Substitutions in a minibinder against an RNA 2',3'-cyclic phosphodiesterase

Our target was the RNA 2',3'-cyclic phosphodiesterase from Candidatus Verstraetearchaeota, possibly just one domain of it. The site spread across strands and loops, where aromatic side chains lay among arginines, lysines and a short acidic stretch.

Here is the target sequence: MEVIRAFIAFEIDENIKNEIMKIENKIKENEIDVKLVERENLHITLKFLGNVEGRLLEKIFNMLDNIKEKKFEISIEDIGAFPNEKYMRVLWVGIKEGRENIIRIQKELDNKLLPLGFKKEEDFIPHITFGRIRSFKNKEKLMKIFEEYRGYFFGKCIIDRLVLKKSILTPHGPIYHNLKEVFFD

And here is the starting design, a helical minibinder of 71 residues: MSEEFEQLVELAKKMGEEPNNPEYKREYIRLFKKYLKNHSEEDLDKALVISAELHGDDYPGDLFYLKLFKN

The two are predicted to dock like this:
């Protein structure tokens, strides 16, 4: 049975991706050394499952079918970095409205995945990663971008489904395939 | 590069190859905290960048970096 690299996520709207790409274009124009996330790959990760074989994948499919949620609105706002702005490794945009609903659903996933052998996420923070730092080349220009987008409102979207994604790593970045979608009411 | 740096790189590689094995993550966190106390910010940055590369662009362990700085 084939083993796949998988994760569970929310999709975001095209208008949000367009707004995030403005930041990515500024990063390119300023020659800041960041490995940028491809537009089609922007998402909100809820759970990384790692390497999953076919029997476990079937159990995950069945678990996902039992999730019952209502649609909800989120707002995408602000810019940040993990672990922090001193040691910027991961560049992200944040979620403000609807954030607690995302956290609640992630906790439900953790609880349902625990019997399948997946550890709970201790430090879950809803976010959309748009880049990963390669060096501090032109960091002062990156800090100017961060000040420009402090508190910035990227838009709102409706979260209407949960998606299980397959990830295929390539030299040109990952390729994602949707394996299963669970629609909310 | 130090022996500790080389160990961090090797652990990051194993974490990418076996993302479901918790032992490599646990050992990386332990060694990283030791490395943080004894090395420059530049050396720390190099270790973190290399670790991110070994996990690939879709690495949802973006939150993993929070654990490296957690008391």
């Amino acid at each position: 049975m084939e083993v796949i690299r998988a994760f569970i996520a929310f999709e975001i709207d095209e208008n949000i991706k367009n707004e995030i790409m403005k930041i990515e274009n500024k990063i390119k124009e300023n020659e800041i050394d960041v490995k940028l996330v491809e537009r089609e790959n922007l998402h909100i990760t809820l759970k990384f499952l790692g390497n999953v074989e076919g029997r476990l994948l079937e159990k995950i499919f069945n678990m996902l079918d039992n999730i019952k949620e209502k649609k909800f609105e989120i707002s995408i706002e602000d810019i940040g970095a993990f672990p922090n702005e001193k040691y910027m490794r991961v560049l992200w945009v944040g979620i403000k409205e609807g954030r607690e609903n995302i956290i609640r659903i992630q906790k439900e996933l953790d609880n349902k995945l625990l019997p399948l052998g997946f550890k709970k996420e201790e430090d879950f923070i809803p976010h959309i990663t748009f880049g990963r730092i390669r060096s501090f080349k032109n960091k002062e220009k990156l800090m100017k971008i961060f000040e420009e987008y402090r508190g910035y409102f990227f838009g709102k979207c409706i979260i209407d489904r949960l998606v299980l994604k397959k990830s295929i790593l390539t030299p040109h970045g990952p390729i994602y395939h949707n394996l299963k979608e669970v629609f909310f009411d | 590069m130090s022996e500790e740096f080389e160990q961090l790189v090797e652990l990051a590689k194993k974490m990418g190859e076996e993302p479901n094995n918790p032992e490599y993550k646990r050992e990386y966190i332990r060694l990283f905290k030791k490395y943080l106390k004894n090395h420059s910010e530049e050396d720390l940055d190099k270790a973190l960048v290399i670790s991110a590369e070994l996990h690939g662009d879709d690495y949802p362990g973006d939150l993993f970096y929070l654990k490296l700085f957690k008391n």

Every statement about binding rests on computed structures and interface scores, with nothing measured experimentally. Each variant was made from the best design up to that point, which I will call the parent sequence, and was compared with it.

Let us begin in the binder's fourth helix, with Asp62Tyr. The aspartate lay against target Phe82 and Val90, hydrogen-bonded to Thr129 and formed a salt bridge with Arg132. The substitution was predicted to weaken binding greatly, and the variant could not be placed reliably on the target. A bulky, neutral ring probably could not replace a small carboxylate with two polar partners.

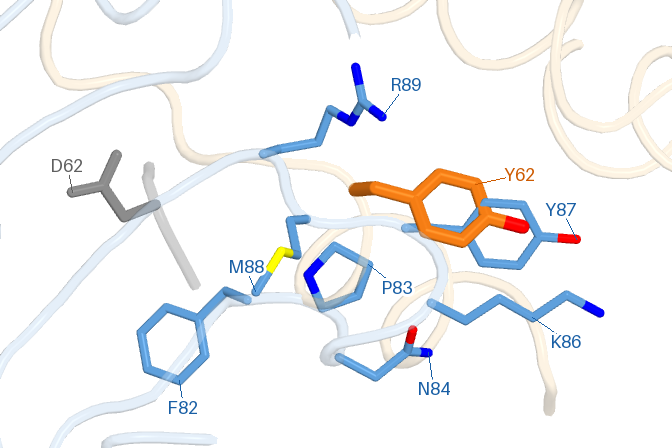
Asp62Tyr is laid onto the parent pose near target Phe82, Tyr87 and Arg89, with the old side chain gray, the new one orange and the target's residues blue. Each close-up shows one of several predicted models, with close polar atoms joined by dashes; the text follows the consensus of the predictions, so the two can differ.

Next door, Leu63Glu changed a leucine nestled among target Phe82, Glu121, Phe124 and Ile125. The predicted effect was negative, and the binding arrangement became uncertain. A charge would likely be costly to bury among these mostly nonpolar neighbours, especially beside another glutamate.

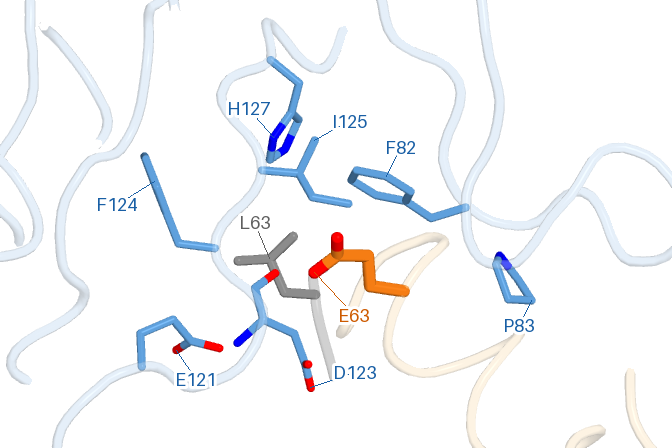
Leu63Glu is overlaid on the parent pose with target Phe82, Glu121, Phe124 and Ile125.

Another variant combined Glu41Ser, Leu63Ile and Tyr65Arg. In the binder's third helix, Glu41 paired with target Lys86. In the fourth, Leu63 occupied the patch we just saw, and Tyr65 touched target Pro83, Arg89 and Val90. This variant was far inferior by the score and gave no trustworthy complex. Repulsion between the new arginine and target Arg89 is plausible, but the three effects cannot be separated.

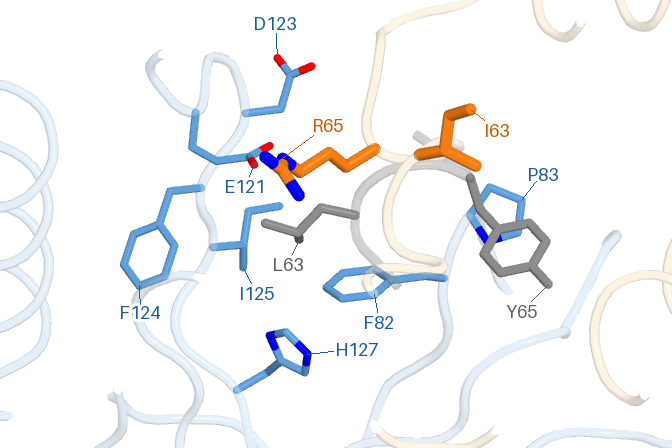
Tyr65Arg and Leu63Ile are laid onto the parent pose beside target Phe82, Pro83 and Phe124.

Pro19Leu, Asp58Phe and Pro60Phe also came together. In the binder's loops, Pro19 rested on target Phe48, Gly50 and Asn51, while Asp58 made a salt bridge to target Arg5 and a hydrogen bond to Ser167. Binder Pro60, in the fourth helix, had no consistent partner. The set was predicted to be damaging, and its contacts could not be assigned. Removing two prolines may have loosened the backbone, though neither was tested alone.

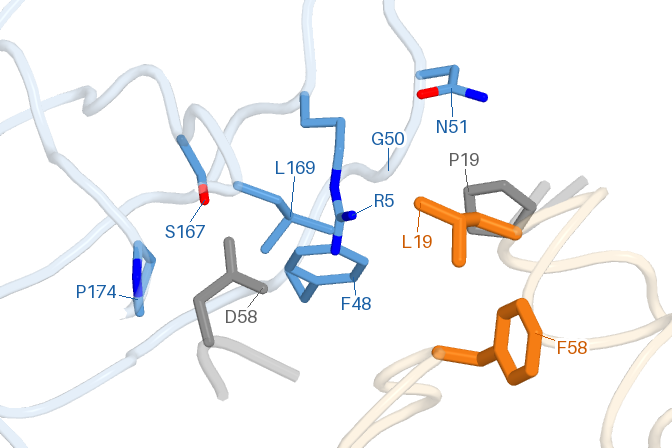
Pro19Leu and Asp58Phe appear with target Arg5, Phe48, Asn51 and Ser167.

Asp58Glu lengthened that same partner of target Arg5 and Ser167 by one carbon. It was predicted to be tolerated, with no gain, so the parent sequence stayed. The glutamate lay against target Phe7 and Phe48 instead, and binder Asp57 lost its salt bridge to target Lys35. New packing may have offset the lost polar contacts.

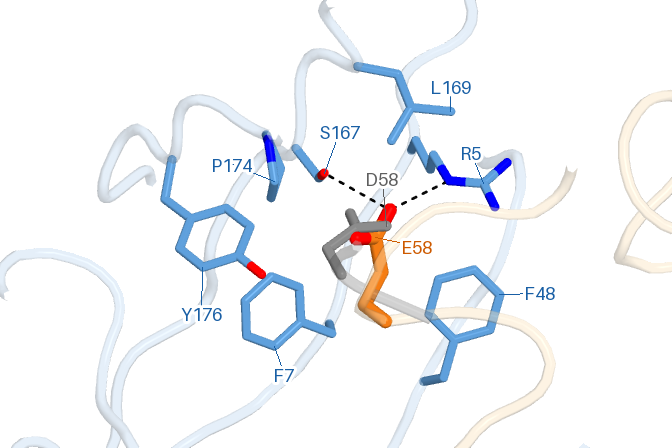
Asp58Glu is shown among target Arg5, Phe7, Phe48 and Ser167.

Asp58His put a ring in place of the carboxylate that held target Arg5 and Ser167. Predicted binding hardly changed, and the substitution was not kept. Histidine touched target Phe7, Thr45 and Phe48 and hydrogen-bonded to His43, while binder Asp57 and Leu63 lost contact with target Lys35 and Glu121, respectively. Apparently position 58 did not require a negative charge.

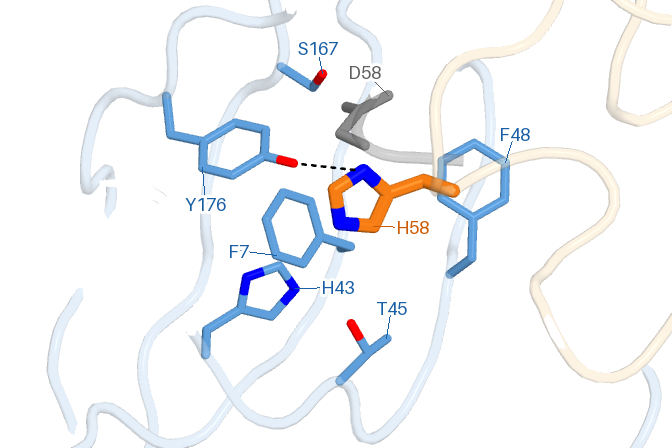
Asp58His is shown near target Phe7, His43, Thr45 and Phe48, with the parent laid onto the new pose.

Now consider Glu53Asp, Asp57Glu and Phe69Arg. Glu53, in the third helix, paired with target Arg134. The loop residue Asp57 paired with target Lys35, made a backbone hydrogen bond to Arg132 and touched Pro174, with the like charge of Glu38 nearby. Phe69, in the fourth helix, covered target Pro83 and Tyr87. The predicted effect was strongly negative, with no dependable placement. Both acids kept their charge, so the lost aromatic packing is a tempting explanation, but their altered reach could also have mattered.

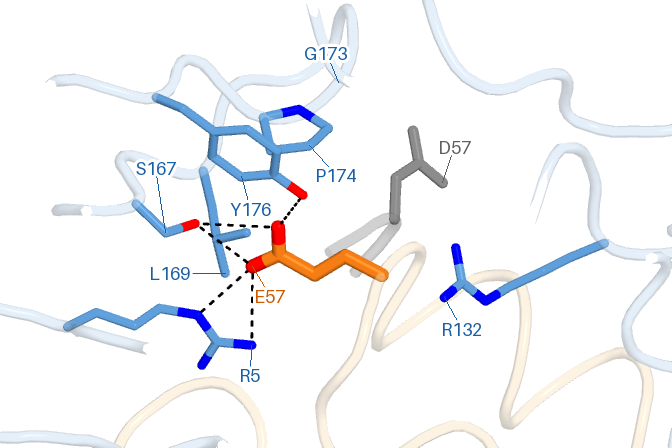
Asp57Glu is drawn with target Arg5, Arg132 and Pro174.

Tyr65Leu replaced the ring lying against target Pro83, Arg89 and Val90. By the score this variant was inferior, and its position on the target was unclear. In this parent sequence, leucine perhaps could not cover the surface that tyrosine reached.

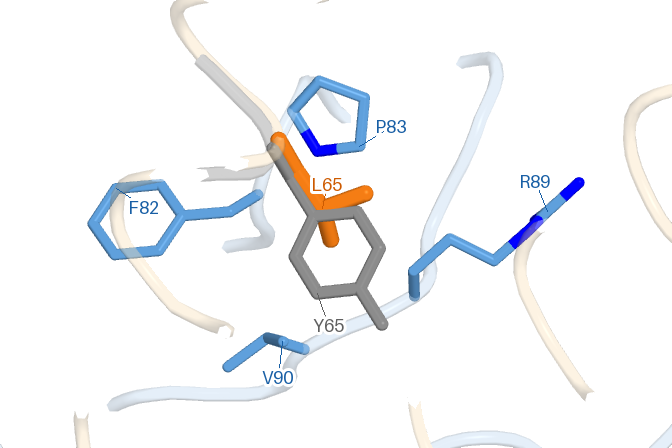
Tyr65Leu appears beside target Phe82, Pro83, Arg89 and Val90.

In the third helix, Leu48Ser changed a leucine that leaned on target Arg89. It was predicted to be highly damaging, and no clear binding mode emerged. Arginine offers a hydrocarbon stem as well as a charge, and serine was probably too short and polar to cover it, although that contact hardly explains so large an effect.

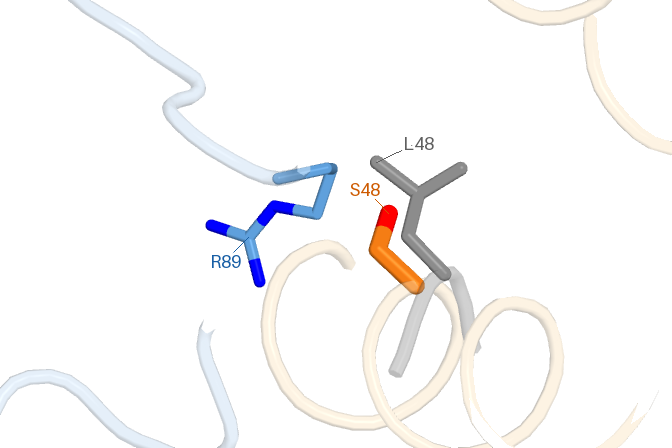
Leu48Ser is overlaid on the parent pose next to target Arg89.

Tyr65Thr took us back to the tyrosine facing target Pro83, Arg89 and Val90. Threonine was predicted to weaken binding, leaving the interface poorly defined. As with leucine, the smaller side chain may have given up packing that this parent sequence relied on.

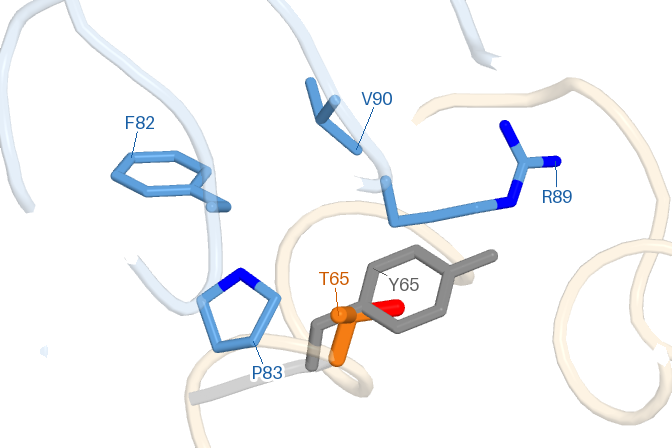
Tyr65Thr is shown with target Phe82, Pro83, Arg89 and Val90.

One residue along, Leu66Lys altered a leucine in contact with target Phe82 and Pro83. The variant was greatly inferior by the score and could not be positioned with any certainty. Those nonpolar rings presumably offered too little to compensate for stripping water from a charged amine.

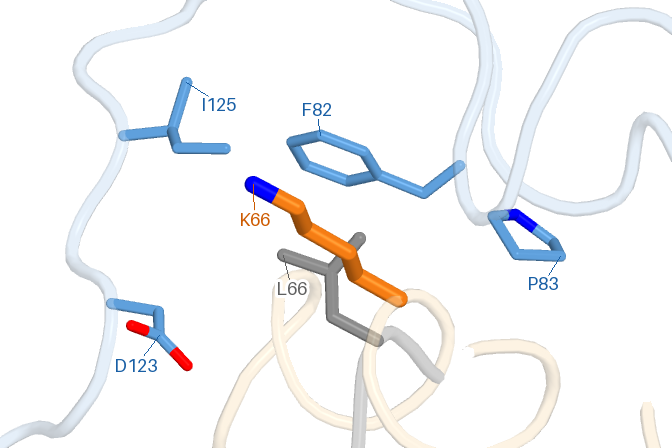
Leu66Lys is drawn near target Phe82, Pro83, Asp123 and Ile125.

Over in the second helix, Pro22Glu replaced a proline that only grazed target Lys119. The predicted effect was positive, and this variant became the parent sequence. The glutamate settled against that lysine, although binder Asp57 lost its salt bridge to target Lys35. Opposite charges likely helped, and removing a proline may also have suited the helix.

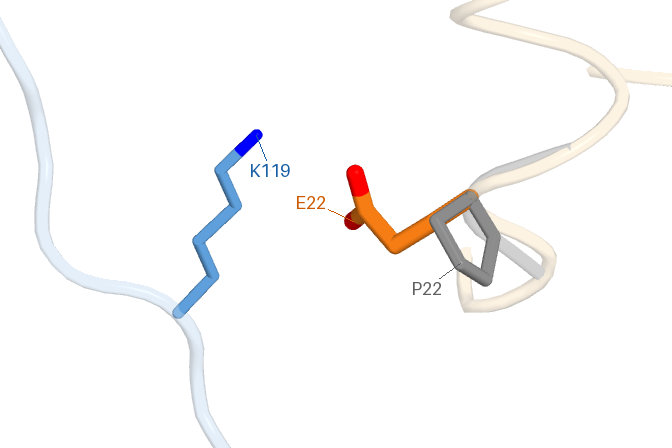
Pro22Glu appears alongside target Lys119.

Near the binder's C-terminus came Leu66Phe, Lys67Glu and Lys70Tyr. Leu66 sat on target Phe82 and Pro83, Lys67 brushed target Glu121, and Lys70 formed salt bridges with target Glu122 and Asp123. Together the substitutions were predicted to weaken binding sharply, and no reliable complex was obtained. Removing two positive charges and adding a negative one beside an acidic loop seems unfavorable, though crowding by the phenylalanine is also possible.

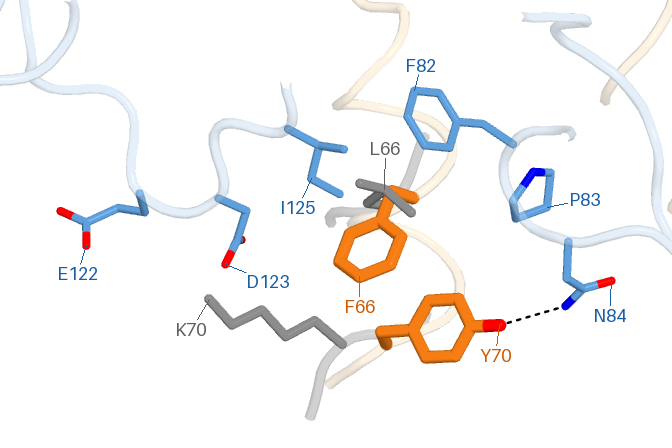
Leu66Phe and Lys70Tyr are shown with target Phe82, Pro83, Glu122 and Asp123.

Asp45Phe changed a third-helix aspartate that, in this parent sequence, rested against target Phe136. It was predicted to strengthen binding greatly and was carried forward. The ring reached target Tyr87, Arg89, Ile133, Arg134 and Phe136, suggesting that this patch of aromatic rings and arginine stems preferred a broad nonpolar partner despite its positive charge. Contacts shifted elsewhere too: binder His55 gained a backbone hydrogen bond to target Arg5, Asp57 recovered target Lys35, and Leu48 lost its contact with target Arg89.

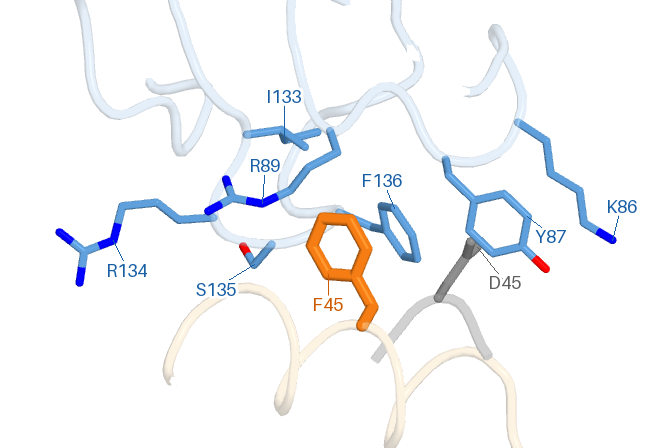
Asp45Phe is drawn among target Tyr87, Arg89, Ile133, Arg134 and Phe136.

Pro19His, Val49Asp and Asp58Asn were then made together. Pro19 touched target Gly50 and Asn51, Val49 in the third helix touched target Arg134, and Asp58 engaged target Arg5, Phe48 and Ser167. The combination was predicted to be very damaging. Asp49 did form a salt bridge with target Arg89, but His19 scarcely reached target Asn51, and Asn58 kept only target Phe48. Binder Asn20 also lost its hydrogen bond to the backbone of target Leu49. The new ion pair apparently could not repay these scattered losses.

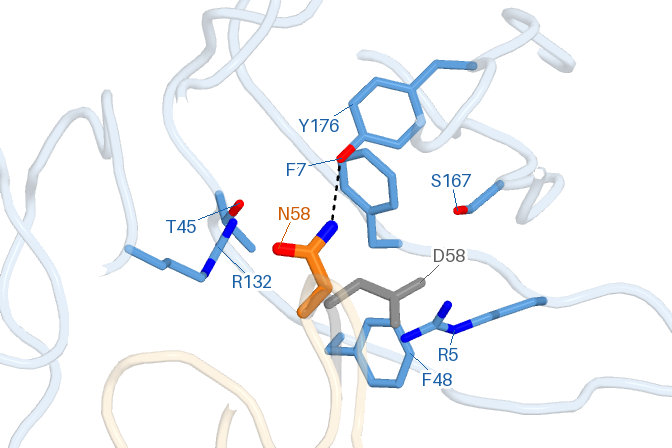
Asp58Asn appears with target Arg5, Phe48 and Ser167.

Another variant carried Leu44Ile, Ala52Gly and Tyr65Thr. In the third helix, Leu44 now had no steady partner and Ala52 just skimmed target Arg89, while Tyr65 contacted target Phe82, Pro83, Arg89 and Val90. This set was predicted to be advantageous and became the parent sequence. Ile44 met target Tyr87, Gly52 still only skimmed target Arg89, and Thr65 retained target Pro83. Binder Phe45, Val49 and Glu17 gained contacts with target Met88, Arg89 and Asn51, respectively. Recall that Tyr65Thr alone had been inferior by the score. Its companions, or the substitutions kept since then, may have made the tyrosine dispensable.

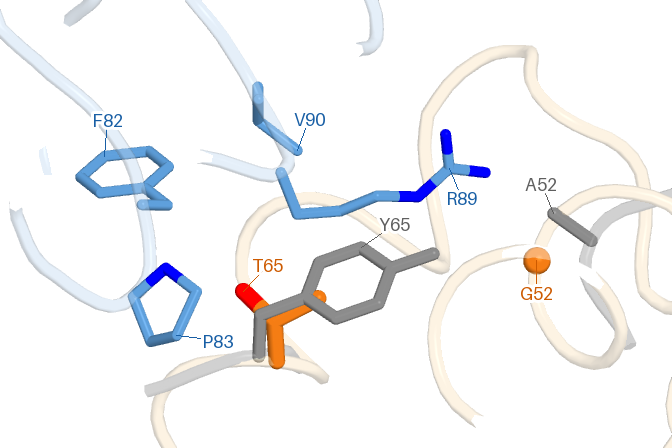
Tyr65Thr and Ala52Gly are shown beside target Phe82, Pro83, Arg89 and Val90.

Glu41Trp, His55Asp and Asp58Leu changed three polar positions. Glu41 paired with target Lys86 and touched Tyr87, His55 made its backbone hydrogen bond to target Arg5, and Asp58 bonded to target Arg5, Arg132 and Ser167. Here the predicted effect was negative. Trp41 lay against target Tyr87 and Phe136, Asp55 kept the backbone bond, and Leu58 touched target Arg5 and Phe48, while the contacts just gained by binder Phe45 and Val49 disappeared. The added nonpolar surface perhaps failed to cover the loss of the salt bridges, but no single substitution can be blamed.

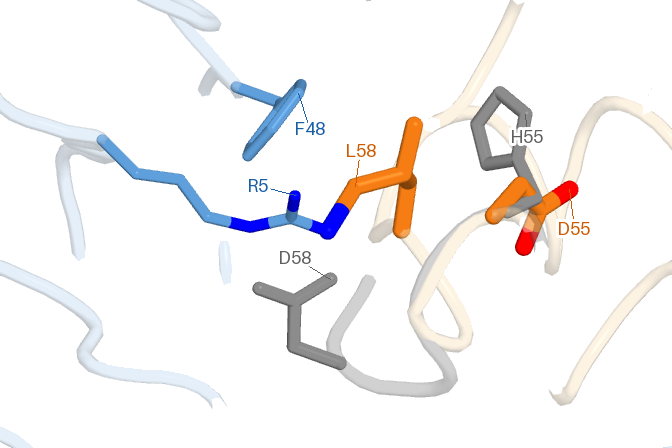
Asp58Leu and His55Asp appear near target Arg5 and Phe48, with the parent laid onto the new pose.

Gly52Ser added a small polar side chain where glycine had hardly met target Arg89. The variant was level with the parent sequence by the score and was not kept. Serine hydrogen-bonded to that arginine, and binder Leu48 and Asp58 gained packing, while Asp57 lost its packing against target Arg132. The contacts do not readily explain the lack of gain.

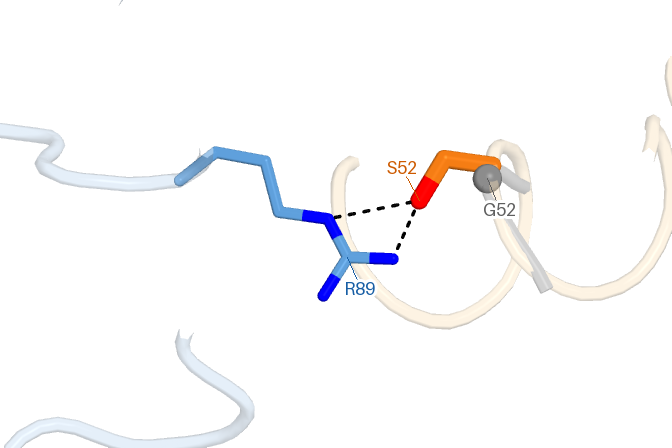
Gly52Ser is drawn next to target Arg89.

The best design overall therefore carried Pro22Glu, Leu44Ile, Asp45Phe, Ala52Gly and Tyr65Thr. It was far superior to the start by the score, and its interface was modelled with confidence.

Here is its sequence: MSEEFEQLVELAKKMGEEPNNEEYKREYIRLFKKYLKNHSEEDIFKALVISGELHGDDYPGDLFTLKLFKN

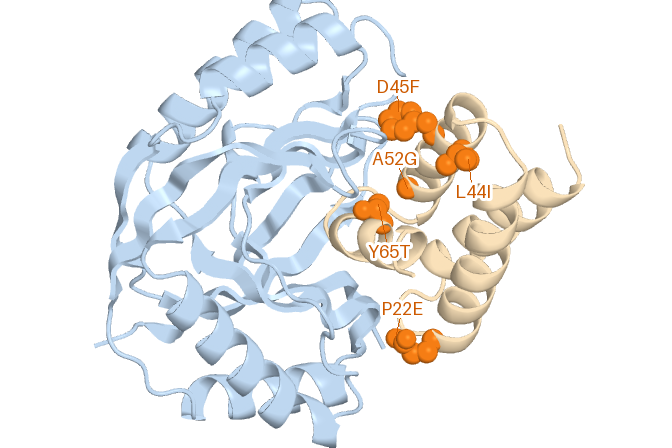
The whole final complex shows the target in pale blue and the binder in pale orange, with side chains that differ from the start as orange spheres.

So what did this target want from a binder? Most clearly, the predictions favored an aromatic ring at binder position 45, against target Tyr87, Arg89 and Phe136, and a glutamate at 22, beside target Lys119. They favored keeping an aspartate at 62 for target Thr129 and Arg132, leucines at 63 and 66 around target Phe82, and leucine over serine at 48. Support for keeping binder Pro19, Glu41, Val49, Phe69 and Lys70 was less direct, because they were changed only in combinations, as were positions 44 and 52. Position 58 accepted glutamate or histidine, and threonine at 65 depended on its context. The predictions argued against placing charges on the nonpolar patch around target Phe82, putting a bulky ring at binder position 62, or assuming that an extra salt bridge or hydrogen bond would improve the interface as a whole.